Client: Which surface of the target does the binder cover?

Consultant: A largely helical patch with an adjoining loop, mixing acidic and nonpolar side chains, on a ribbon-helix-helix domain-containing protein from Alphaproteobacteria.

Client: The target sequence is: MSISVTPKKRGRPATGRDPTITVRLPPIVVQQIDDWAEARGVSRSEAIRAMIMAALEAGGLSSQPGI

The starting antibody Fv, numbered sequentially along each chain, is: VH: QVQLVQSGAEVAKPGTSVKLSCKASGYTSTKSAIQWVKQRPGQGLEWIGTIFIRNGRTGYAQKFQGKATLTADKSSKTVYMHLSSLASEDSAVYYCARIIFSDKISTDYWGQGTSVTVSS VL: DIVMTQSHLSMSTSLGDPVSITCKASQDIQRFLAWYQQKPGQSPRRLIYSASKREIGVPDRFTGSGAGTDFTFTISSVQAEDLAVYYCQQLFYPPMTFGGGTKLEIK

Predicted starting complex, target first:
């Protein structure tokens, strides 16, 4: 498994410079992503980016420093 | 051309219910999400909920749980909103709306609105 | 629920002047923010989506900016036909709440 770089700094429009990653997902999960995207009027890619960014922020480290 | 056509105005007595409809017509995408929005006279927009025509899944604002029920008829591309136990605060214009989206174009479509008047 | 706050309920301006309307989200909504125009007696019309993208057919005097929690909608030179109420809506987390609206009046 080699997921190396996913989110870059926010606020910049997609430039085609961000690395591309490929993963396999169950069809039901793809449908759920597409439903999420559809309700918000965004592309599948935008939906995935938003979900990943939100998950990384929510799953951030505890308030404890790395000691 | 995509259009959302809503059913006609309703006048109803308190304690009764009404069923409103919203039908998509014209050029159509495979997109199926329809949101519903309430607007009382002289007031702002309130989000009621969303329904997906494809699979009938719904989501509601807590304020409208038990008040509004969204259903869909996949074959006719029509969604319905049932409003129960009508009271004066339910007097409003109700809109349906959807987004048609492709890689480079996004367009928002709103129905013309359905007026519901709950009179004593 | 995410609360969307538009700080001014109404604004009065002169033809040709710029005007800016603000919208604040109670939590981070990334760029999932739309701006709507509603003229008297009409359905809402989306002008801006994804915080800053103009809908097709919307004049370039209408712009949107911001991300996260703070968003701004600007009309660079107000025209008579811009008399309307303007709403923001967040589309990040259900319920997809609207701001309270800002009524633009022309002196």
């Amino acid at each position: 498994m080699s997921i190396s770089v996913t989110p870059k700094k926010r606020g910049r429009p997609a430039t085609g410079r961000d690395p591309t990653i490929t993963v396999r997902l169950p069809p039901i999960v793809v449908q759920q992503i597409d439903d999420w995207a559809e309700a918000r009027g965004v592309s599948r890619s935008e939906a995935i980016r938003a979900m990943i960014m939100a998950a990384l922020e929510a799953g951030g480290l505890s308030s404890q420093p790395g000691i | 051309q995509v259009q959302l056509v809503q059913s006609g105005a309703e006048v109803a007595k308190p304690g009764t219910s009404v069923k409103l409809s919203c039908k998509a017509s014209g050029y159509t995408s495979t997109k199926s999400a329809i949101q519903w929005v309430k607007q009382r006279p002289g007031q702002g927009l309130e989000w009621i909920g969303t329904i997906f025509i494809r699979n009938g899944r719904t989501g509601y604002a807590q304020k409208f749980q038990g008040k509004a029920t969204l259903t869909a008829d996949k074959s006719s591309k029509t969604v319905y909103m049932h409003l129960s136990s009508l009271a004066s605060e339910d007097s409003a214009v109700y809109y349906c709306a959807r987004i048609i989206f492709s890689d480079k174009i996004s367009t928002d479509y709103w129905g013309q609105g359905t007026s519901v008047t709950v009179s004593s | 629920d995410i609360v969307m706050t538009q700080s001014h309920l109404s604004m009065s301006t002169s033809l040709g002047d710029p005007v800016s309307i603000t919208c604040k989200a109670s939590q981070d909504i990334q760029r999932f923010l739309a701006w709507y125009q509603q003229k008297p007696g009409q359905s809402p019309r989306r002008l801006i989506y994804s915080a800053s993208k103009r809908e097709i057919g919307v004049p370039d005097r209408f712009t949107g900016s911001g991300a996260g929690t703070d968003f701004t909608f600007t009309i660079s030179s107000v025209q008579a036909e811009d008399l309307a109420v303007y709403y923001c809506q967040q589309l990040f987390y259900p319920p997809m709440t609207f701001g309270g609206g800002t009524k633009l009046e022309i002196k």

How are replacements judged?

Consultant: Each trial is compared with the best design so far. Structures and binding effects alike are computed from modelled interfaces, not measured.

Client: What about heavy-chain Ala33Val with light-chain Ser50Pro and Phe92Asn?

Consultant: Ala33 contacts target Glu38, Ser50 grazes target Val42, and Phe92 rests on target Trp36. Predicted affinity decreases. The backbone hydrogen bond from position 33 to Glu38 disappears, Pro50 makes no lasting contact, and Asn92 leaves Trp36. Any of these losses could contribute.

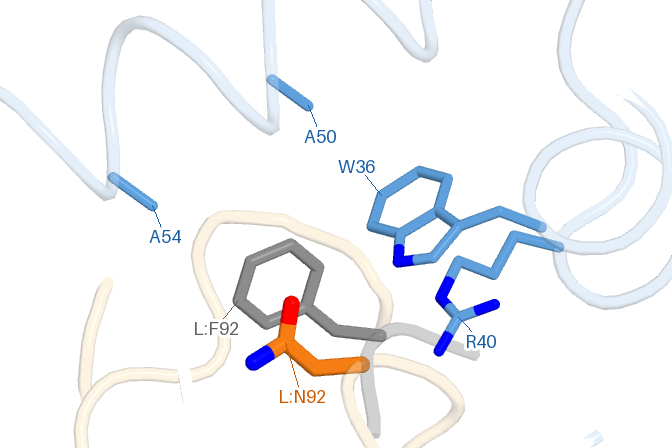
Light-chain Phe92Asn near target Trp36 and Arg40, with the old side chain gray, the new orange and target residues blue. These views use one predicted model apiece and draw its polar contacts as dashes; the description keeps to bonds found in a majority of the models.

Client: And light-chain Arg31Glu?

Consultant: Arg31, in CDR-L1, has no stable target contact. Predicted affinity decreases sharply, and the complex cannot be modelled reliably. Added negative charge may be unwelcome near an acidic surface, but no contact explains the result.

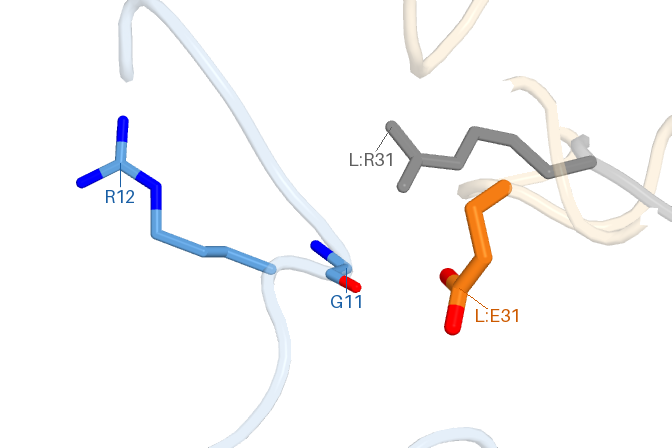
Light-chain Arg31Glu with target Gly11 and Arg12.

Client: Heavy-chain Ser32Arg with Arg54Tyr?

Consultant: Ser32 hydrogen-bonds to target Glu38, while Arg54 forms salt bridges with target Asp35 and Glu38. The pair decreases predicted affinity and leaves the binding geometry uncertain. Tyrosine cannot form those salt bridges, a plausible cost, though either replacement could be responsible.

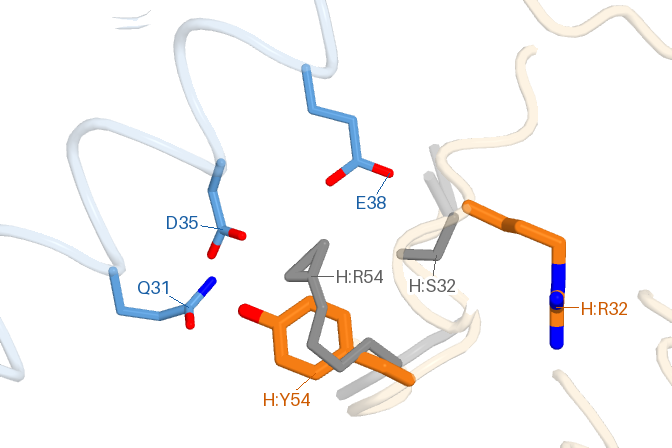
Heavy-chain Ser32Arg and Arg54Tyr, laid onto the earlier pose, with target Asp35 and Glu38.

Client: What does heavy-chain Ala33Tyr do?

Consultant: Ala33, in CDR-H1, lies against target Glu38 and hydrogen-bonds to it through the backbone. There is a large decrease in predicted affinity, with no trustworthy placement. Together with the valine result, this suggests little room beyond a methyl group.

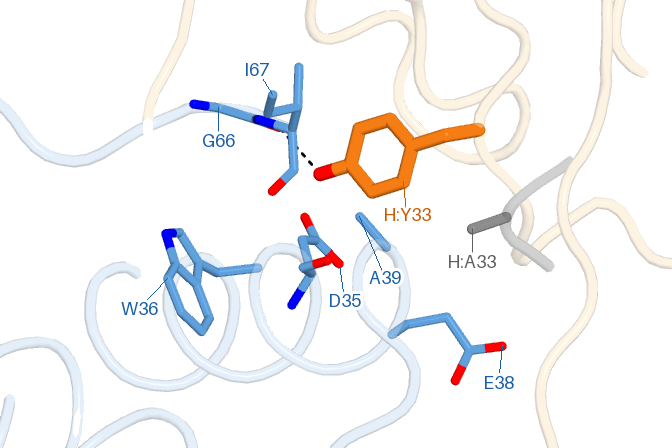
Heavy-chain Ala33Tyr with target Asp35, Glu38 and Ala39.

Client: Light-chain Arg31Leu with Phe32Trp?

Consultant: Arg31 holds no lasting contact, but Phe32 nestles among target Trp36, Arg40, Val42 and Ala50. Predicted affinity decreases steeply, and the pose is doubtful. Tryptophan may overfill that site, although leucine could also matter.

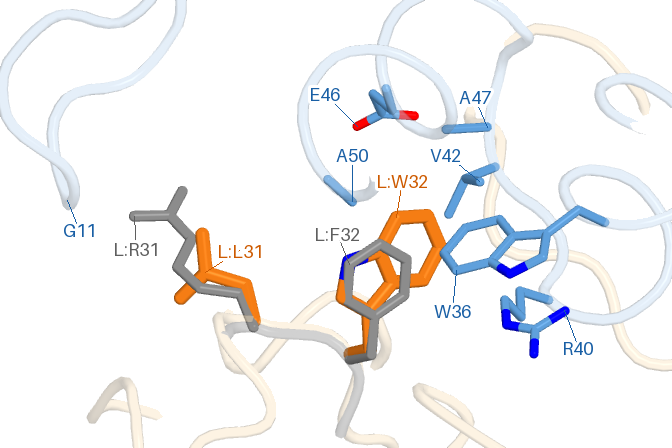
Light-chain Arg31Leu and Phe32Trp, laid onto the earlier pose, with target Trp36, Arg40, Val42 and Ala50.

Client: How about heavy-chain Ile99Ala and Phe101His?

Consultant: Both sit in CDR-H3, facing the target's loop: Ile99 touches Gly41, and Phe101 covers Gly41, Val42 and Ser43. Together they decrease predicted affinity. No dependable arrangement emerges, so reduced nonpolar packing is only a guess. The starting design remains the best design so far.

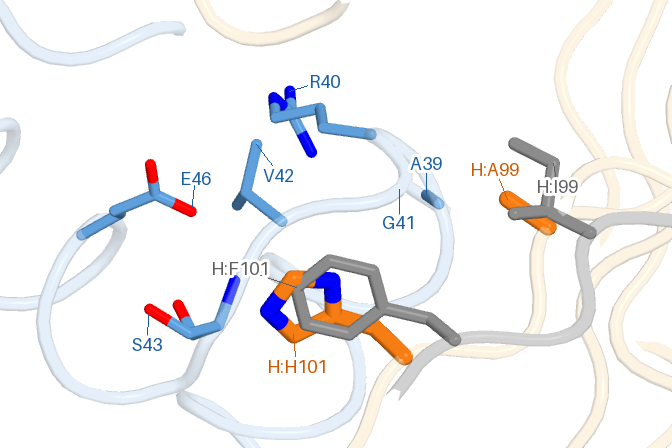
Heavy-chain Ile99Ala and Phe101His with target Gly41, Val42 and Ser43.

Client: And heavy-chain Phe101Tyr?

Consultant: This adds a hydroxyl to the ring covering that loop. Predicted affinity increases, and Tyr101 is carried forward. It touches the same residues, while light-chain Met96 loses contact with target Arg40. The hydroxyl may suit a partly polar edge, but the contacts don't explain the gain.

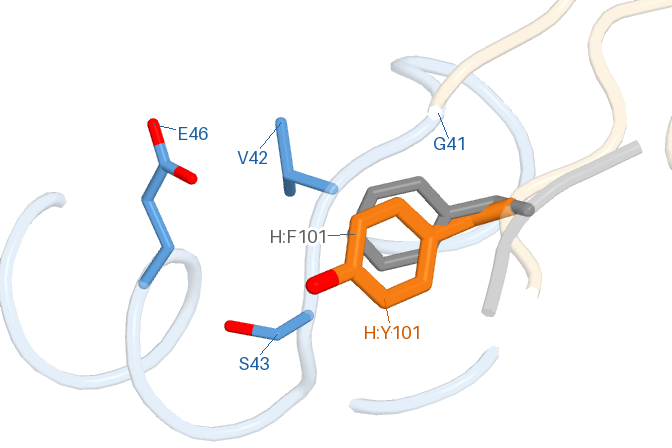
Heavy-chain Phe101Tyr with target Gly41, Val42, Ser43 and Glu46.

Client: Heavy-chain Tyr101Trp with light-chain Phe92Tyr?

Consultant: Tyr101 lies over the loop. Phe92, in CDR-L3, meets target Trp36 and Ala54, and its backbone hydrogen-bonds to target Arg40. The result is a large decrease in predicted affinity, without a reliable pose. Both side chains grow, so either might crowd the interface.

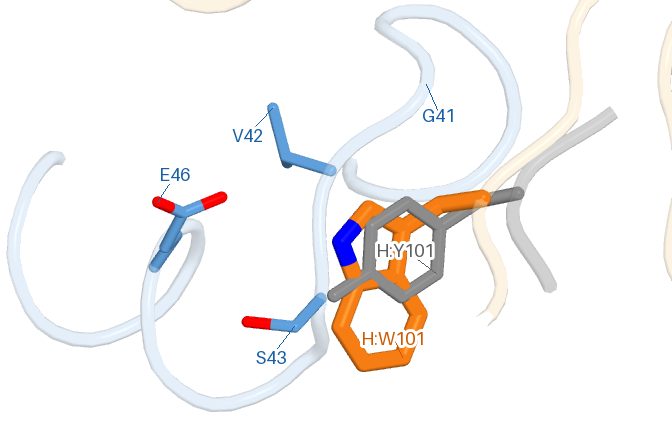
Heavy-chain Tyr101Trp with target Gly41, Val42 and Ser43.

Client: What about heavy-chain Phe52Val and Lys104Gly?

Consultant: Phe52, in CDR-H2, rests on target Asp35 and Ala39; Lys104, in CDR-H3, has no regular partner. Predicted affinity increases, and both are kept. Val52 retains those contacts and adds target Glu38. Heavy-chain Thr50 now reaches Ala39, and Arg54 leans against Glu38. Valine may let the loop settle closer, though Gly104 could contribute without touching the target.

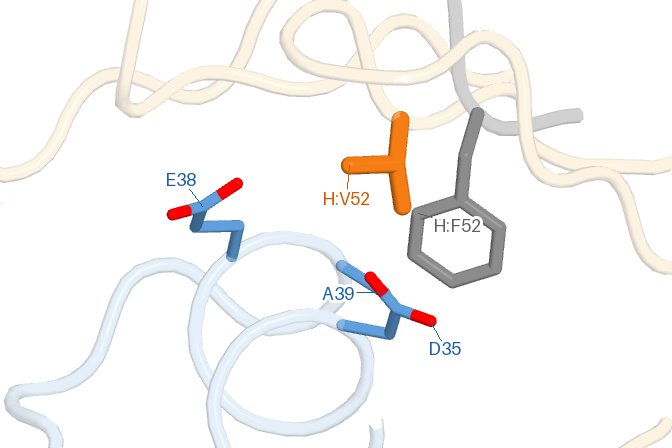
Heavy-chain Phe52Val with target Asp35, Glu38 and Ala39.

Client: Light-chain Phe92Asn on its own?

Consultant: Phe92 sits against target Trp36, with its backbone bonded to target Arg40. This trial decreases predicted affinity. Asn92 keeps the hydrogen bond but loses Trp36, and heavy-chain Val52 slips off target Asp35 and Glu38. The aromatic packing probably helps seat the antibody.

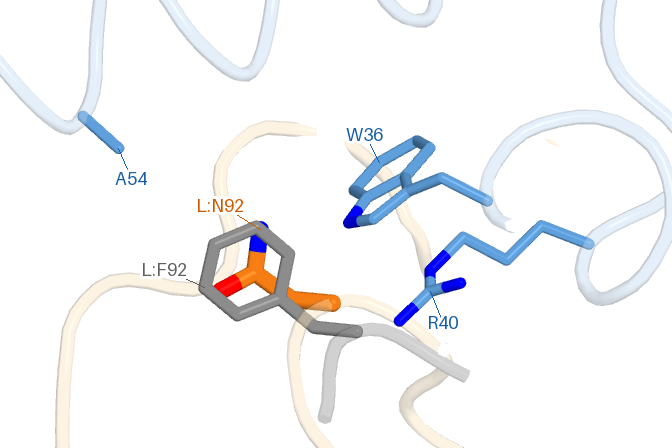
Light-chain Phe92Asn with target Trp36, Arg40 and Ala54.

Client: Light-chain Ser50Ala?

Consultant: Ser50, in CDR-L2, just brushes target Glu46. Predicted affinity is essentially unchanged, and serine stays. Ala50 makes no persistent contact, while light-chain Met96 regains target Arg40. The hydroxyl apparently contributes little.

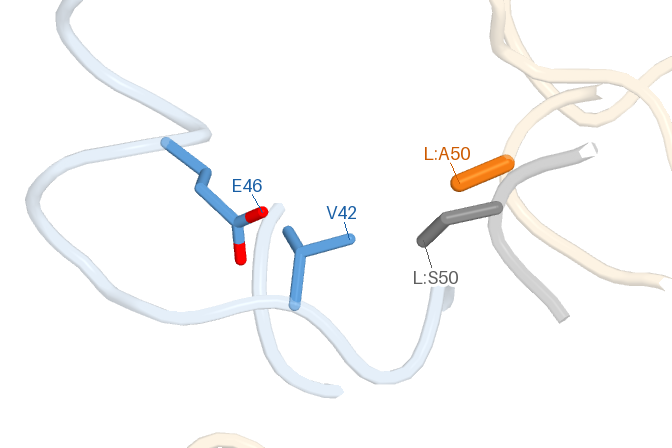
Light-chain Ser50Ala with target Val42 and Glu46.

Client: Heavy-chain Asp108Met with light-chain Asp28Asn and Arg31Asn?

Consultant: Asp28, in CDR-L1, lies near the similarly charged target Glu57; the others have no consistent contact. The combination increases predicted affinity and becomes the best design so far. Asn28 touches and hydrogen-bonds to Glu57, while Met108 and Asn31 stay unengaged. Exchanging repulsion for a hydrogen bond is a plausible reason, but this trial cannot apportion credit.

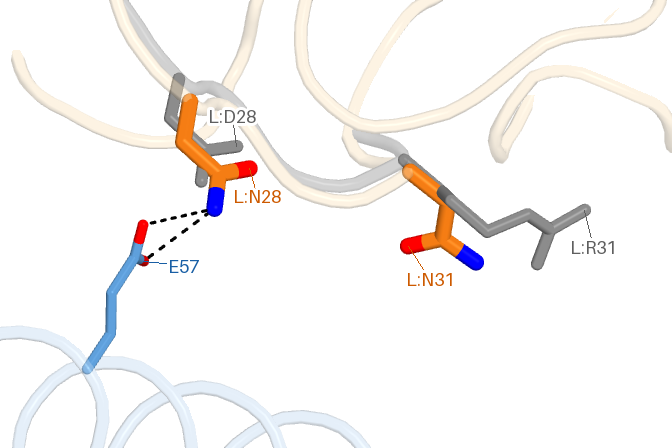
Light-chain Asp28Asn and Arg31Asn with target Glu57.

Client: What follows from light-chain Gln30Thr?

Consultant: Gln30 lies against target Ala50 and hydrogen-bonds to its backbone. With threonine, predicted affinity decreases. Both interactions vanish, although light-chain Phe92 picks up target Ala54. The shorter side chain probably cannot reach.

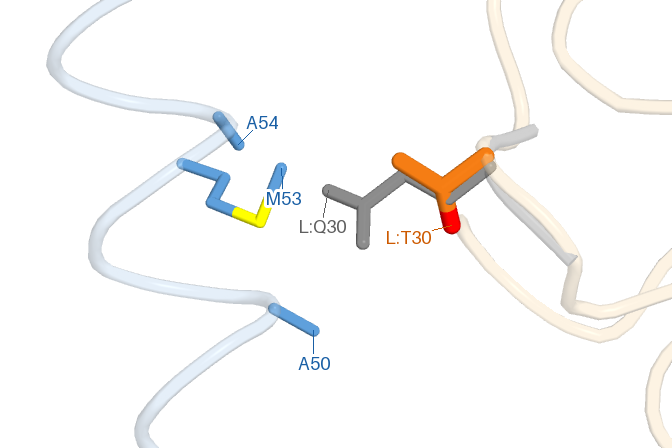
Light-chain Gln30Thr with target Ala50, Met53 and Ala54.

Client: Heavy-chain Arg57Asn and Tyr101Gly, with light-chain Asn28Asp?

Consultant: Arg57 forms a salt bridge with target Asp35, Tyr101 covers the target's loop, and Asn28 bonds to target Glu57. Predicted affinity stays about level, and none is adopted. Asn57 hydrogen-bonds to Asp35, Gly101 only skims target Gly41, and Asp28 again faces a like charge. Light-chain Lys53 also loses its salt bridge to target Glu46. These contacts don't explain the tie, which cautions against calling any of the three original residues essential.

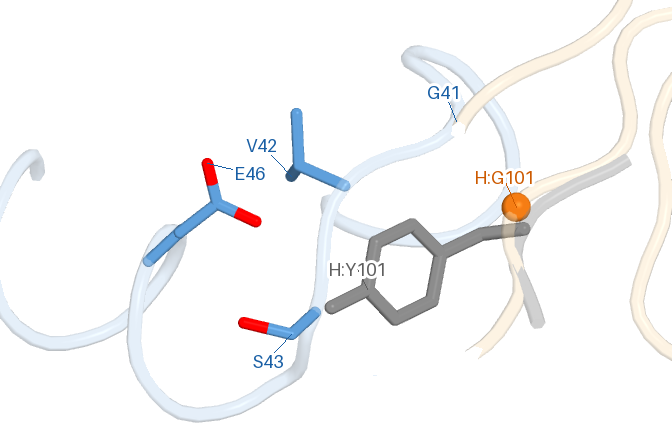
Heavy-chain Tyr101Gly with target Gly41, Val42 and Ser43.

Client: And heavy-chain Gly59Val?

Consultant: Gly59, in CDR-H2, makes no sustained target contact. Predicted affinity hardly moves, so glycine stays. Val59 finds no partner either, and heavy-chain Arg57 packs less against target Asp35. The position seems peripheral.

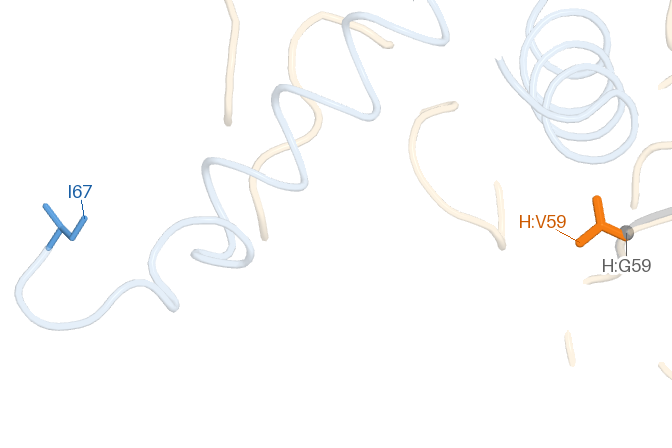
Heavy-chain Gly59Val with target Ile67.

Client: Which design is best overall?

Consultant: The one carrying heavy-chain Phe52Val, Phe101Tyr, Lys104Gly and Asp108Met, with light-chain Asp28Asn and Arg31Asn. Its predicted affinity is far above the start's, and its interface is modelled with confidence.

Its sequence is: VH: QVQLVQSGAEVAKPGTSVKLSCKASGYTSTKSAIQWVKQRPGQGLEWIGTIVIRNGRTGYAQKFQGKATLTADKSSKTVYMHLSSLASEDSAVYYCARIIYSDGISTMYWGQGTSVTVSS VL: DIVMTQSHLSMSTSLGDPVSITCKASQNIQNFLAWYQQKPGQSPRRLIYSASKREIGVPDRFTGSGAGTDFTFTISSVQAEDLAVYYCQQLFYPPMTFGGGTKLEIK

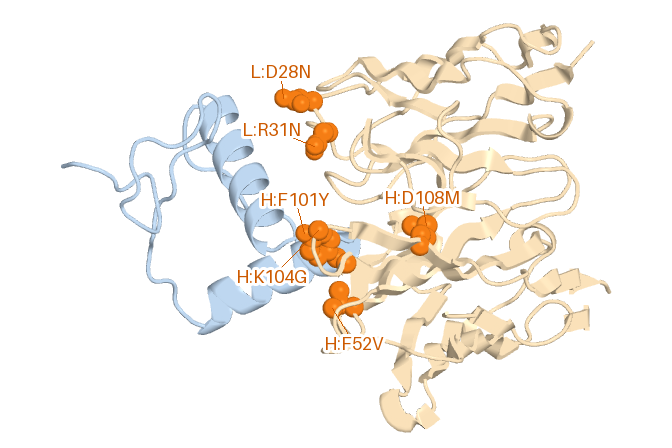
The final complex, target pale blue and binder pale orange, with side chains that differ from the start as orange spheres.

Client: So what does this target want from a binder?

Consultant: The predictions favor positive or hydrogen-bonding partners for its acids: heavy-chain Arg54 and Arg57 around Asp35 and Glu38, light-chain Lys53 at Glu46, and, tentatively, light-chain Asn28 at Glu57. Compact side chains at heavy-chain 33 and 52 appear to suit the helix around target Ala39.

They also favor light-chain Phe32 and Phe92 against target Trp36, light-chain backbone hydrogen bonds to target Arg40, and light-chain Gln30 reaching target Ala50. Over the target's Gly41 loop, heavy-chain Tyr101 is preferred to phenylalanine, though a ring may be dispensable.

They argue against bulk at heavy-chain 33, glutamate at light-chain 31, shortening light-chain Gln30 and removing the ring of light-chain Phe92. Tryptophan at light-chain 32 or heavy-chain 101 also looks risky, though each appears only alongside another replacement.